Engineer: The target is MIP18 family-like domain-containing protein: MIEEEEVWEKLEKVEDPEFGTSMVEMGLIDSVKIKDETVQVRFHLTAPMCPPTFALDMGEQIKESVSDIEGVESVAVQVKNHNRAEELNQRLEEG

The starting antibody Fv, with heavy (HC) and light (LC) chains each numbered sequentially, is: VH: EVQLQQPGPVLVKPGASVRMSCKASGYTFTDYSMNWVKQSHGKSLEWIGIISPFYGYAKYNQKFKGKATLTVDTSSSTAYMELNSLTSEDSAVYYCTRTPPINEDYYTIVYWGQGTSVTVSS VL: DVVLTQTPLSLPVNIGDQASISCKSTKSVFTFNDVTYLDWYLQKPGQSPQLLIYLTSNRASGVPDRFSGSGSGTDFTLKISRVEAEDLGVYYCFQNMSSRTFGSGTKLEIK

Predicted starting complex, target first:
């Protein structure tokens, strides 16, 4: 059984490159939802016009960190409120 | 055309507080972070902090925690910085700055206000 | 914390001379995806600073090709191949992101 607390502990180690501070500390994680062996994480960046590569890098770090949790089969990550959100989320789904 | 309008020089007494504005125009205010920079004696530059107008998140250089407070008013496209407990060491020019994307992968400080000169004197 | 120290503090030159300004960091400058986040600014007298070089070696829009930047890790250099009167002012290196820090400044002035 996947524990939500363990997901949040992993997320605490992912830092926003602009601010150099934990995403969790800054309140950038919008939701964590667990369904069966899938963990869904939605997040935003500090501004809608942040560089797309920051969004992609943070999304990949979330996937990698949460995938290390025992019992996790897949991780779905979405960025919110970015000016290129649809494009970025499509790229994040492919990886 | 991007403009960051700051007020002219201010003279304040030691121990007082000052709140200075930075009115933005020529772009969507909430799209980009706003930085503040101190310049002492026309030489050294110090980054004070950054604020996200969209979310209101602010981060400070440790040196300025407790000294500076960054806020925004999105309805007027205006950023503010308040400095408290003023001393002569706070006499400086203070710039607001904006970090637009240079390309898809990088952004840095490009737009600067004209600066507000603060003089702390008895 | 990161400290950026520039040398020399003052650089007197004649028009047409080459100029070289060093920026040294106490720690490796912030790197993201193999790119080093070190910029250079010029502040001309009576003006706000203006971006000159970004990401170590890229000239900002409108910056003449007599300006070039180089370096990696902790050691960075700005070069001006032939100084012109409009190049006078104070040059700052800047680490962007993580620990945003300006260098100590180098004043370029005519002998």
């Amino acid at each position: 059984m996947i524990e939500e607390e363990e997901v949040w502990e992993k997320l605490e180690k992912v830092e926003d490159p602009e601010f150099g501070t934990s995403m969790v500390e800054m309140g950038l994680i919008d939701s964590v939802k667990i369904k069966d062996e899938t963990v869904q994480v939605r997040f935003h960046l500090t501004a809608p016009m942040c560089p797309p590569t920051f969004a992609l890098d943070m999304g990949e770090q979330i996937k990698e960190s949460v995938s290390d949790i025992e019992g996790v089969e897949s991780v779905a990550v979405q960025v919110k409120n970015h000016n290129r959100a649809e494009e970025l989320n499509q790229r994040l789904e492919e990886g | 055309e991007v403009q960051l309008q700051q007020p002219g020089p201010v003279l304040v007494k030691p121990g007082a507080s000052v709140r200075m504005s930075c009115k933005a125009s020529g772009y969507t205010f909430t799209d980009y972070s706003m930085n503040w920079v101190k310049q002492s004696h026309g030489k050294s530059l110090e980054w004070i902090g950054i604020i996200s107008p969209f979310y209101g998140y602010a981060k400070y250089n440790q040196k300025f925690k407790g000294k500076a407070t960054l806020t925004v008013d999105t309805s007027s496209s205006t950023a503010y910085m308040e400095l408290n407990s003023l001393t002569s060491e706070d006499s400086a020019v203070y710039y607001c700055t904006r970090t637009p994307p240079i390309n898809e992968d990088y952004y840095t400080i490009v737009y600067w206000g004209q600066g507000t000169s603060v003089t702390v004197s008895s | 914390d990161v400290v950026l120290t520039q040398t020399p503090l003052s650089l007197p030159v004649n028009i047409g001379d080459q100029a070289s300004i060093s920026c040294k960091s106490t720690k490796s400058v912030f790197t993201f995806n193999d790119v080093t986040y070190l910029d250079w600014y010029l502040q001309k007298p009576g003006q706000s600073p203006q971006l000159l070089i970004y990401l170590t070696s890229n000239r900002a829009s409108g910056v003449p090709d007599r300006f070039s930047g180089s370096g990696s890790g902790t050691d960075f250099t700005l070069k001006i191949s032939r100084v012109e009167a409009e190049d006078l002012g104070v040059y700052y290196c800047f680490q962007n992101m993580s620990s945003r820090t300006f260098g100590s400044g180098t004043k370029l002035e005519i002998k």

Analyst: Every structure and change in binding here is a prediction, not a measurement.

Engineer: Would swapping the starting design for HC p.Tyr55Ile improve our hit?

Analyst: Yes, a large predicted improvement, and it becomes the parent. In CDR-H2, tyrosine lies against target His44 and Thr46 and hydrogen-bonds to Asn81. Isoleucine gives up that bond and settles against target Met26, Leu28 and Thr46. This largely hydrophobic patch seems to prefer a compact aliphatic side chain.

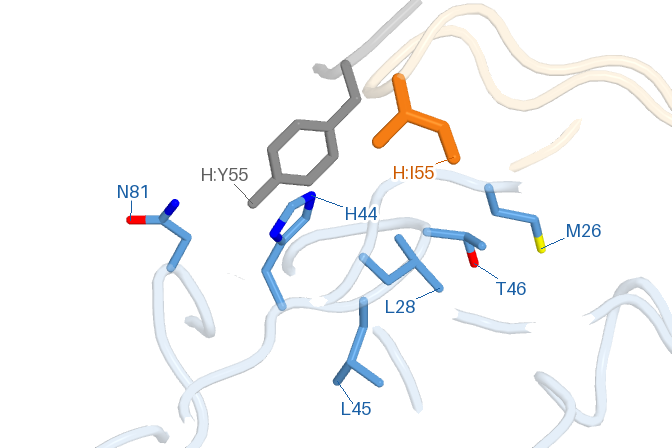
HC p.Tyr55Ile near target Met26, Leu28 and Thr46, with the old side chain gray, the new orange and target residues blue. Dashes in these pictures mark polar contacts in a single prediction; the discussion ignores those that don't recur across predictions.

Engineer: How do you rate HC p.Asp31Trp?

Analyst: Neutral, most likely. This CDR-H1 position keeps touching target Met49 and adds Pro48, but the extra surface brings no evident benefit.

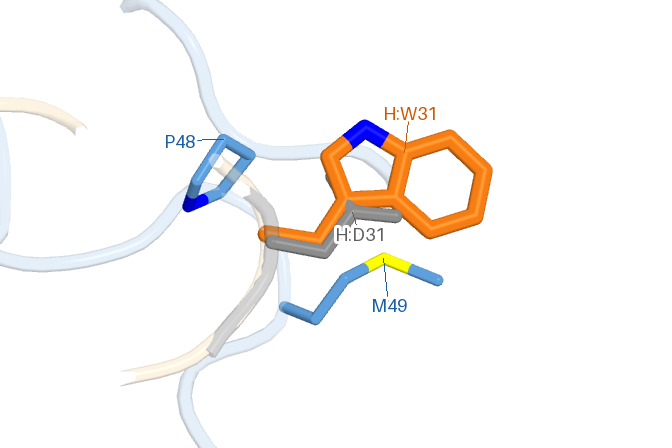
HC p.Asp31Trp beside target Pro48 and Met49.

Engineer: Could HC p.Asp31Glu + HC p.Ser52Leu + LC p.Tyr37Asp cost us some grip?

Analyst: Yes, the predicted grip loosens sharply, and no reliable binding arrangement emerges. In the parent, these positions touch target Met49, Phe19 and Phe54 respectively, and HC Ser52 bonds to target Thr46's backbone. Crowding by leucine or charge beside a phenyl ring could be responsible, but the effects can't be separated.

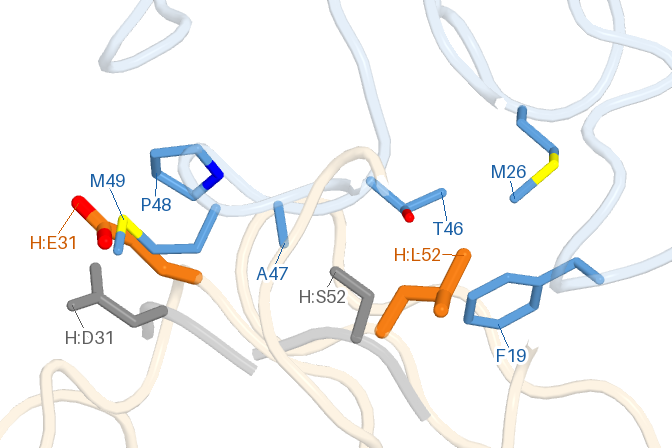
HC p.Ser52Leu + HC p.Asp31Glu, overlaid on the parent's pose, near target Phe19, Thr46 and Met49.

Engineer: Would HC p.Ile55Phe improve on the parent?

Analyst: No, a large predicted setback. The ring keeps target Leu28 and reaches His44 but loses Met26 and Thr46, while HC Tyr57 loses its bond to target Glu25. With tyrosine also faring poorly, shape apparently matters beyond hydrophobicity.

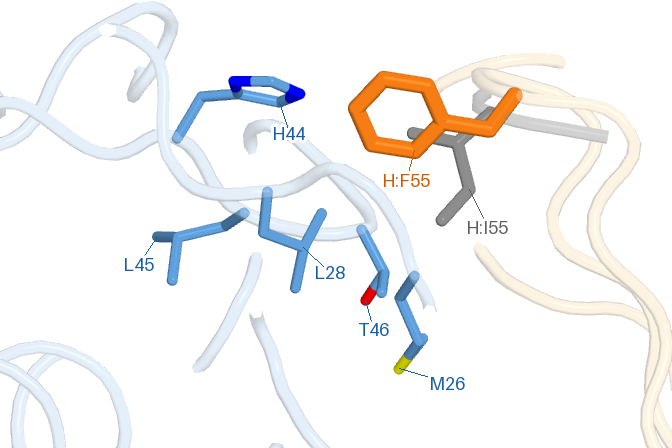
HC p.Ile55Phe among target Met26, Leu28, His44 and Thr46.

Engineer: What's your rating of LC p.Met97Gly?

Analyst: Probably neutral. The CDR-L3 methionine rests on target Phe54, whereas glycine only grazes Pro17 and Glu18. That methionine contact looks dispensable.

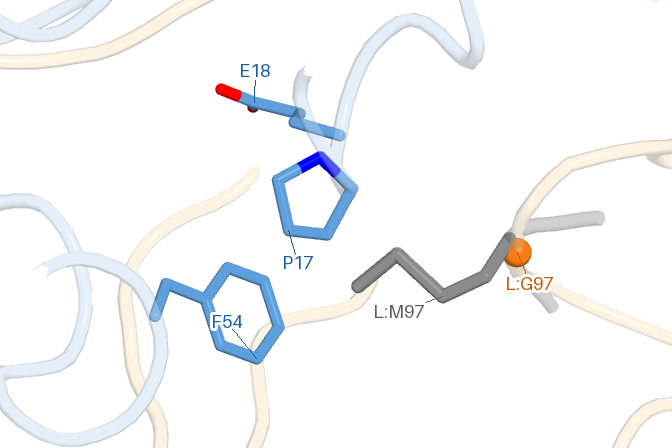
LC p.Met97Gly near target Pro17, Glu18 and Phe54.

Engineer: Could HC p.Tyr107Trp weaken the hold?

Analyst: No, the predicted hold stays about the same. This CDR-H3 position keeps target Glu18, Cys50 and Pro51, trading Phe54 for Ala47 and Met49. HC Glu104 loses its links to target Pro52 and Thr53, so gains and losses may cancel.

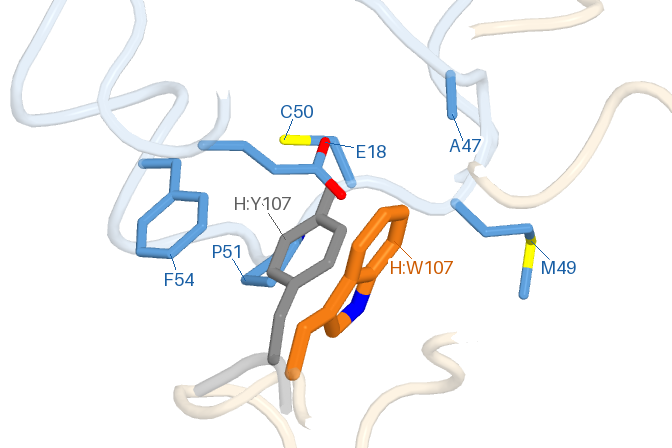
HC p.Tyr107Trp with target Glu18, Met49, Pro51 and Phe54.

Engineer: Would switching to LC p.Met97Tyr help?

Analyst: No, it's predicted to be a lateral change. Tyrosine loses target Phe54 and merely brushes Pro17. Glycine fares similarly, so size seems unimportant here.

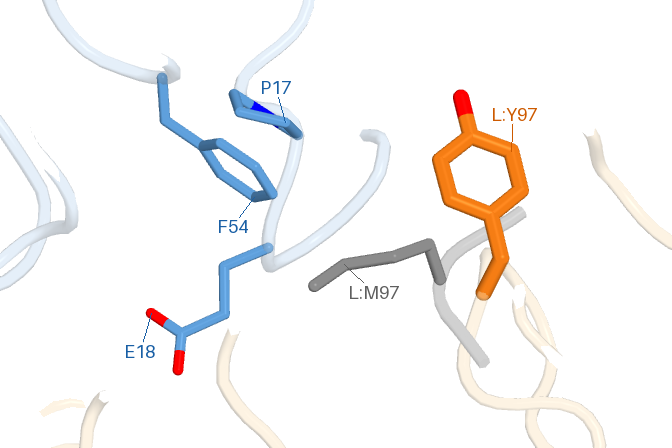
LC p.Met97Tyr near target Pro17 and Phe54.

Engineer: Rate HC p.Ser52Gly for me.

Analyst: Very harmful, most likely. The CDR-H2 serine touches target Phe19 and hydrogen-bonds to the backbone of Thr46. Glycine loses the bond and most of the contact, and HC Glu104 lets go of target Pro52 and Thr53. The small hydroxyl probably anchors the loop, which glycine may also make more flexible.

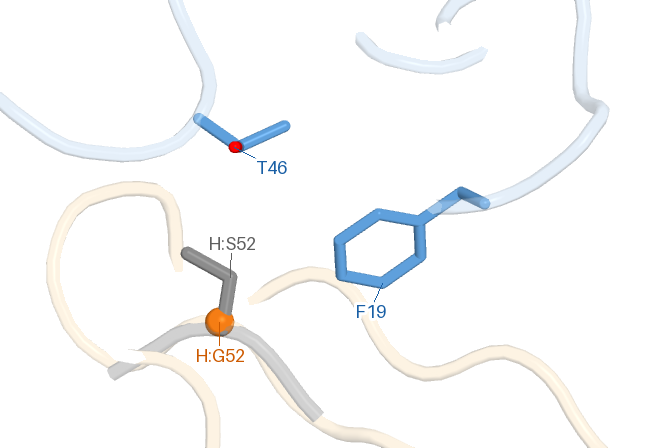
HC p.Ser52Gly beside target Phe19 and Thr46.

Engineer: Could HC p.Ser33Gly + HC p.Pro101Met + LC p.Tyr37Arg loosen the grip?

Analyst: Yes, it loosens in the prediction. HC Gly33, in CDR-H1, loses serine's hydrogen bond to target Glu18. HC Met101 and LC Arg37 keep their predecessors' contacts with target Pro51 and Phe54. The missing bond is plausible as a cause, though no mutation is isolated.

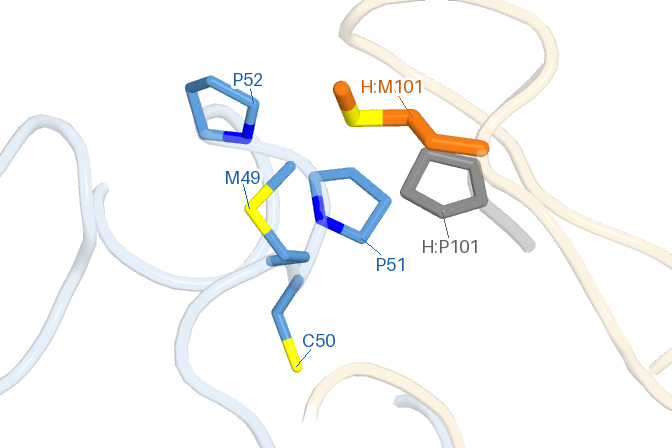
HC p.Pro101Met near target Cys50, Pro51 and Pro52.

Engineer: Would HC p.Lys59His make a better hit?

Analyst: No, a predicted setback. The CDR-H2 lysine hydrogen-bonds to target Thr21 and the backbones of Phe19 and Gly20. Histidine keeps only the Phe19 interactions, probably lacking the reach to serve the whole loop.

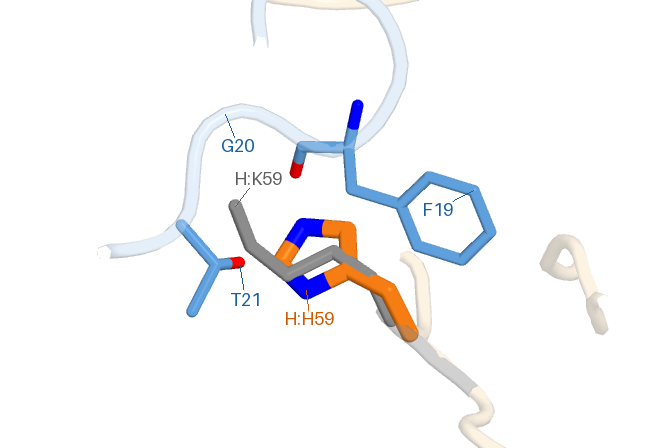
HC p.Lys59His beside target Phe19, Gly20 and Thr21.

Engineer: How does HC p.Ile55Val rate?

Analyst: Likely neutral. Valine loses target Met26 and only skims Leu28, His44, Leu45 and Thr46, while HC Phe54 picks up target His44. Avoiding an aromatic ring may matter more than filling the patch tightly.

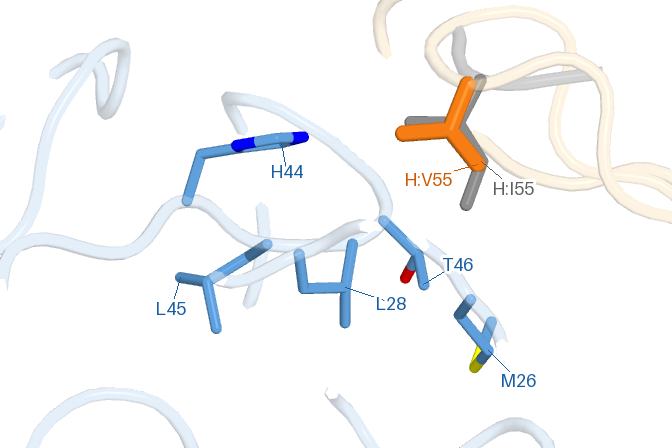
HC p.Ile55Val among target Met26, Leu28, His44 and Thr46.

Engineer: Could HC p.Ser33Arg cost any grip?

Analyst: No, the modelled grip is about as before. Arginine replaces the hydrogen bond to target Glu18 with a salt bridge and touches Phe19. However, HC Lys59 loses target Gly20 and HC Glu104 loses some contact with target Pro52 and Thr53, perhaps the price of accommodating its bulk.

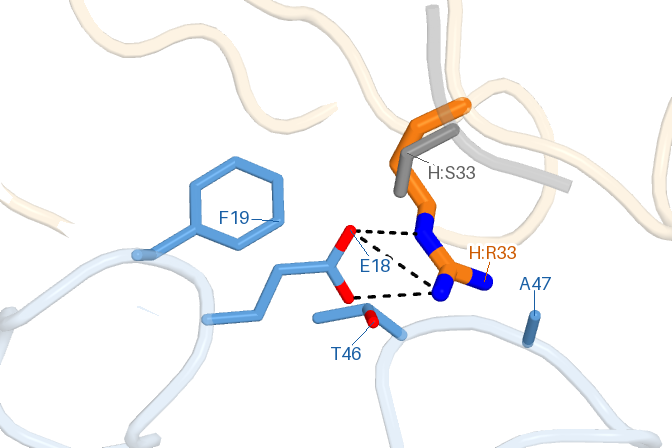
HC p.Ser33Arg beside target Glu18 and Phe19.

Engineer: Would HC p.Ser52Arg + HC p.Phe54Leu + HC p.Ile55Val be a step up?

Analyst: No, a large predicted setback. Arginine forms a salt bridge with target Glu18, but HC Ser33 and Ile50 lose that residue. Leucine drops target Thr46, and valine retains only Thr46. Valine alone is tolerated, so suspicion falls on the other mutations or the combination.

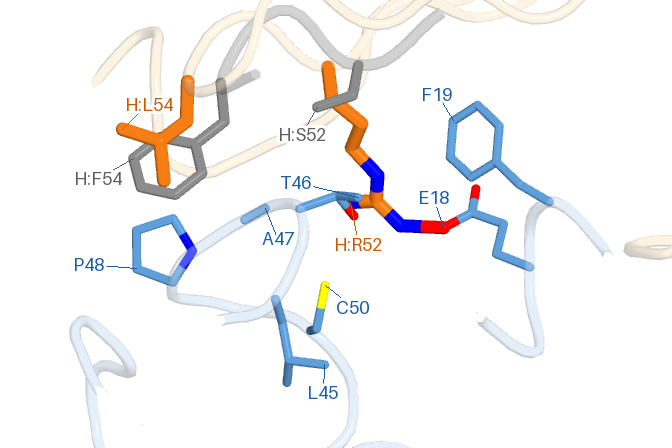
HC p.Phe54Leu + HC p.Ser52Arg near target Glu18, Phe19, Thr46 and Pro48.

Engineer: What about a rating for HC p.Ser33Asn?

Analyst: Beneficial, most likely, and it becomes the parent. Serine bonds only to target Glu18, while asparagine bonds to Glu18 and Thr46 and nestles against Phe19. Its amide apparently bridges two target loops without arginine's bulk.

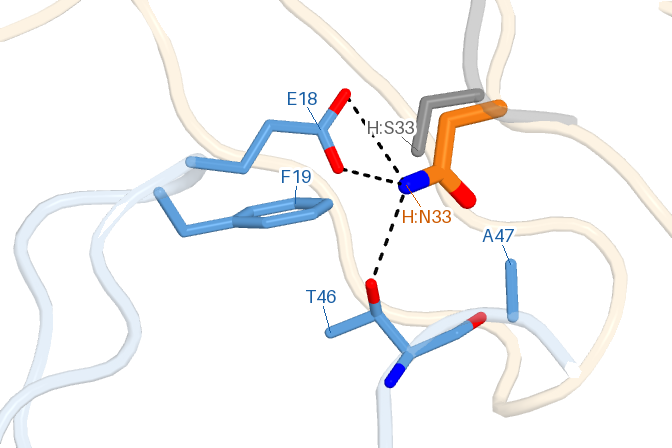
HC p.Ser33Asn with target Glu18, Phe19 and Thr46.

Engineer: Could HC p.Thr30Val + HC p.Tyr106Phe + HC p.Tyr107Trp weaken binding?

Analyst: No, predicted binding is roughly unchanged. HC positions 30 and 106 remain marginal, near target Pro48 and Pro51 respectively. Tryptophan gains target Met49 and Cys50 but loses Phe54 and the bond to Glu18. HC Glu104 again loses its bonds to target Thr53, possibly offsetting any gain.

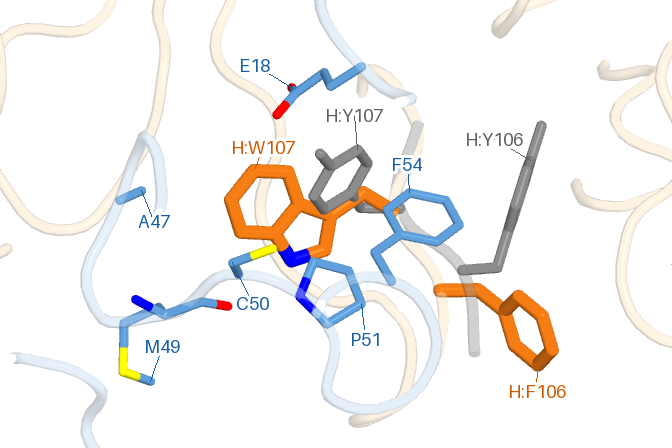
HC p.Tyr107Trp + HC p.Tyr106Phe near target Glu18, Met49, Pro51 and Phe54.

Engineer: Would HC p.Glu104Asp + HC p.Tyr106Phe + HC p.Tyr107Leu improve our hit?

Analyst: Yes, a predicted improvement, and the new parent carries all three. Aspartate keeps the salt bridge to target Arg84 and the backbone bonds to Thr53, adding contact with Pro52. Leucine keeps target Glu18, Pro51 and Phe54 without tyrosine's hydrogen bond, and phenylalanine still only grazes Pro51. Smaller side chains may seat CDR-H3 better, but no single mutation can take credit.

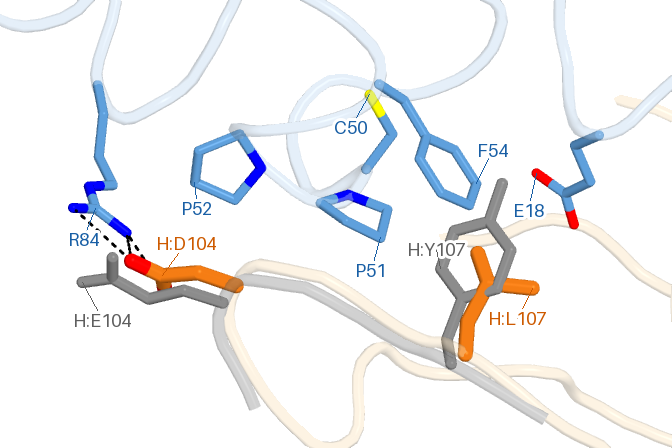
HC p.Glu104Asp + HC p.Tyr107Leu with target Glu18, Pro51, Pro52, Phe54 and Arg84.

Engineer: How do you rate HC p.Tyr57Val + HC p.Asp105Met + LC p.Asn33His?

Analyst: Very harmful, most likely. In CDR-H2, valine keeps target Met26 but loses Phe19, Thr21 and the bond to Glu25. Methionine loses aspartate's bond to target Thr53. Histidine gains a bond to target Asp57, which apparently can't compensate, though individual effects are unresolved.

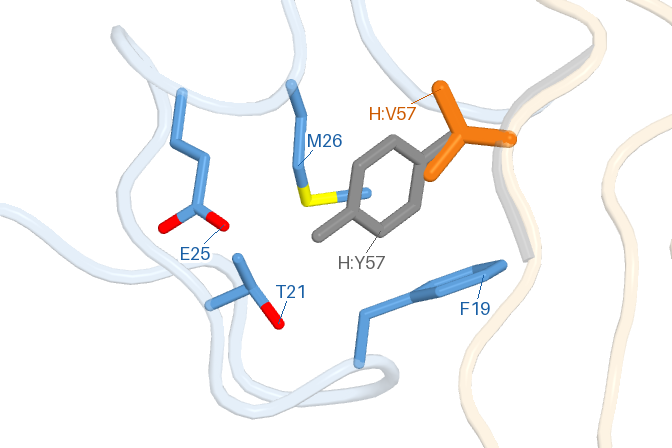
HC p.Tyr57Val beside target Phe19, Thr21, Glu25 and Met26.

Engineer: Which design is best overall?

Analyst: HC p.Ser33Asn + HC p.Tyr55Ile + HC p.Glu104Asp + HC p.Tyr106Phe + HC p.Tyr107Leu, predicted to bind far better than the start, with a confidently modelled interface: VH: EVQLQQPGPVLVKPGASVRMSCKASGYTFTDYNMNWVKQSHGKSLEWIGIISPFIGYAKYNQKFKGKATLTVDTSSSTAYMELNSLTSEDSAVYYCTRTPPINDDFLTIVYWGQGTSVTVSS VL: DVVLTQTPLSLPVNIGDQASISCKSTKSVFTFNDVTYLDWYLQKPGQSPQLLIYLTSNRASGVPDRFSGSGSGTDFTLKISRVEAEDLGVYYCFQNMSSRTFGSGTKLEIK

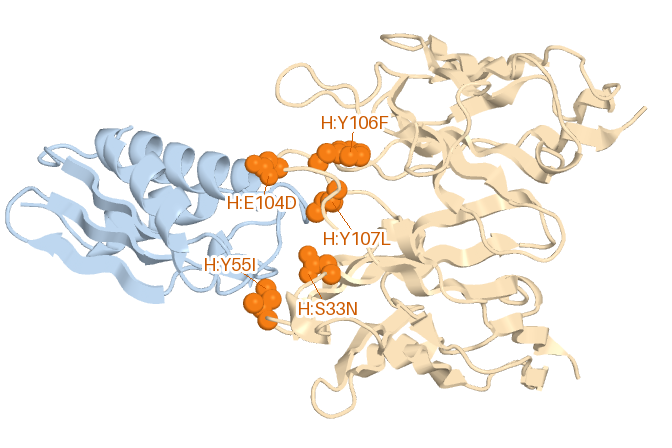
The final complex, with the target pale blue, the binder pale orange and mutated side chains as orange spheres.

Engineer: So what does this target want from a binder?

Analyst: The predictions favor a compact aliphatic residue at HC 55 for the patch around target Leu28, asparagine at HC 33 bridging target Glu18 and Thr46, serine at HC 52 for target Thr46's backbone, and lysine at HC 59 for the target's Phe19 to Thr21 loop.

On evidence from combined mutations only, they favor aspartate at HC 104 facing target Arg84, leucine at HC 107 against target Pro51 and Phe54, and keeping HC Phe54, Tyr57 and Asp105. HC 31 and LC 97 look tolerant. They argue against aromatics at HC 55, replacing HC Ser52, shortening HC 59, and adding bulk that makes new contacts while displacing existing ones.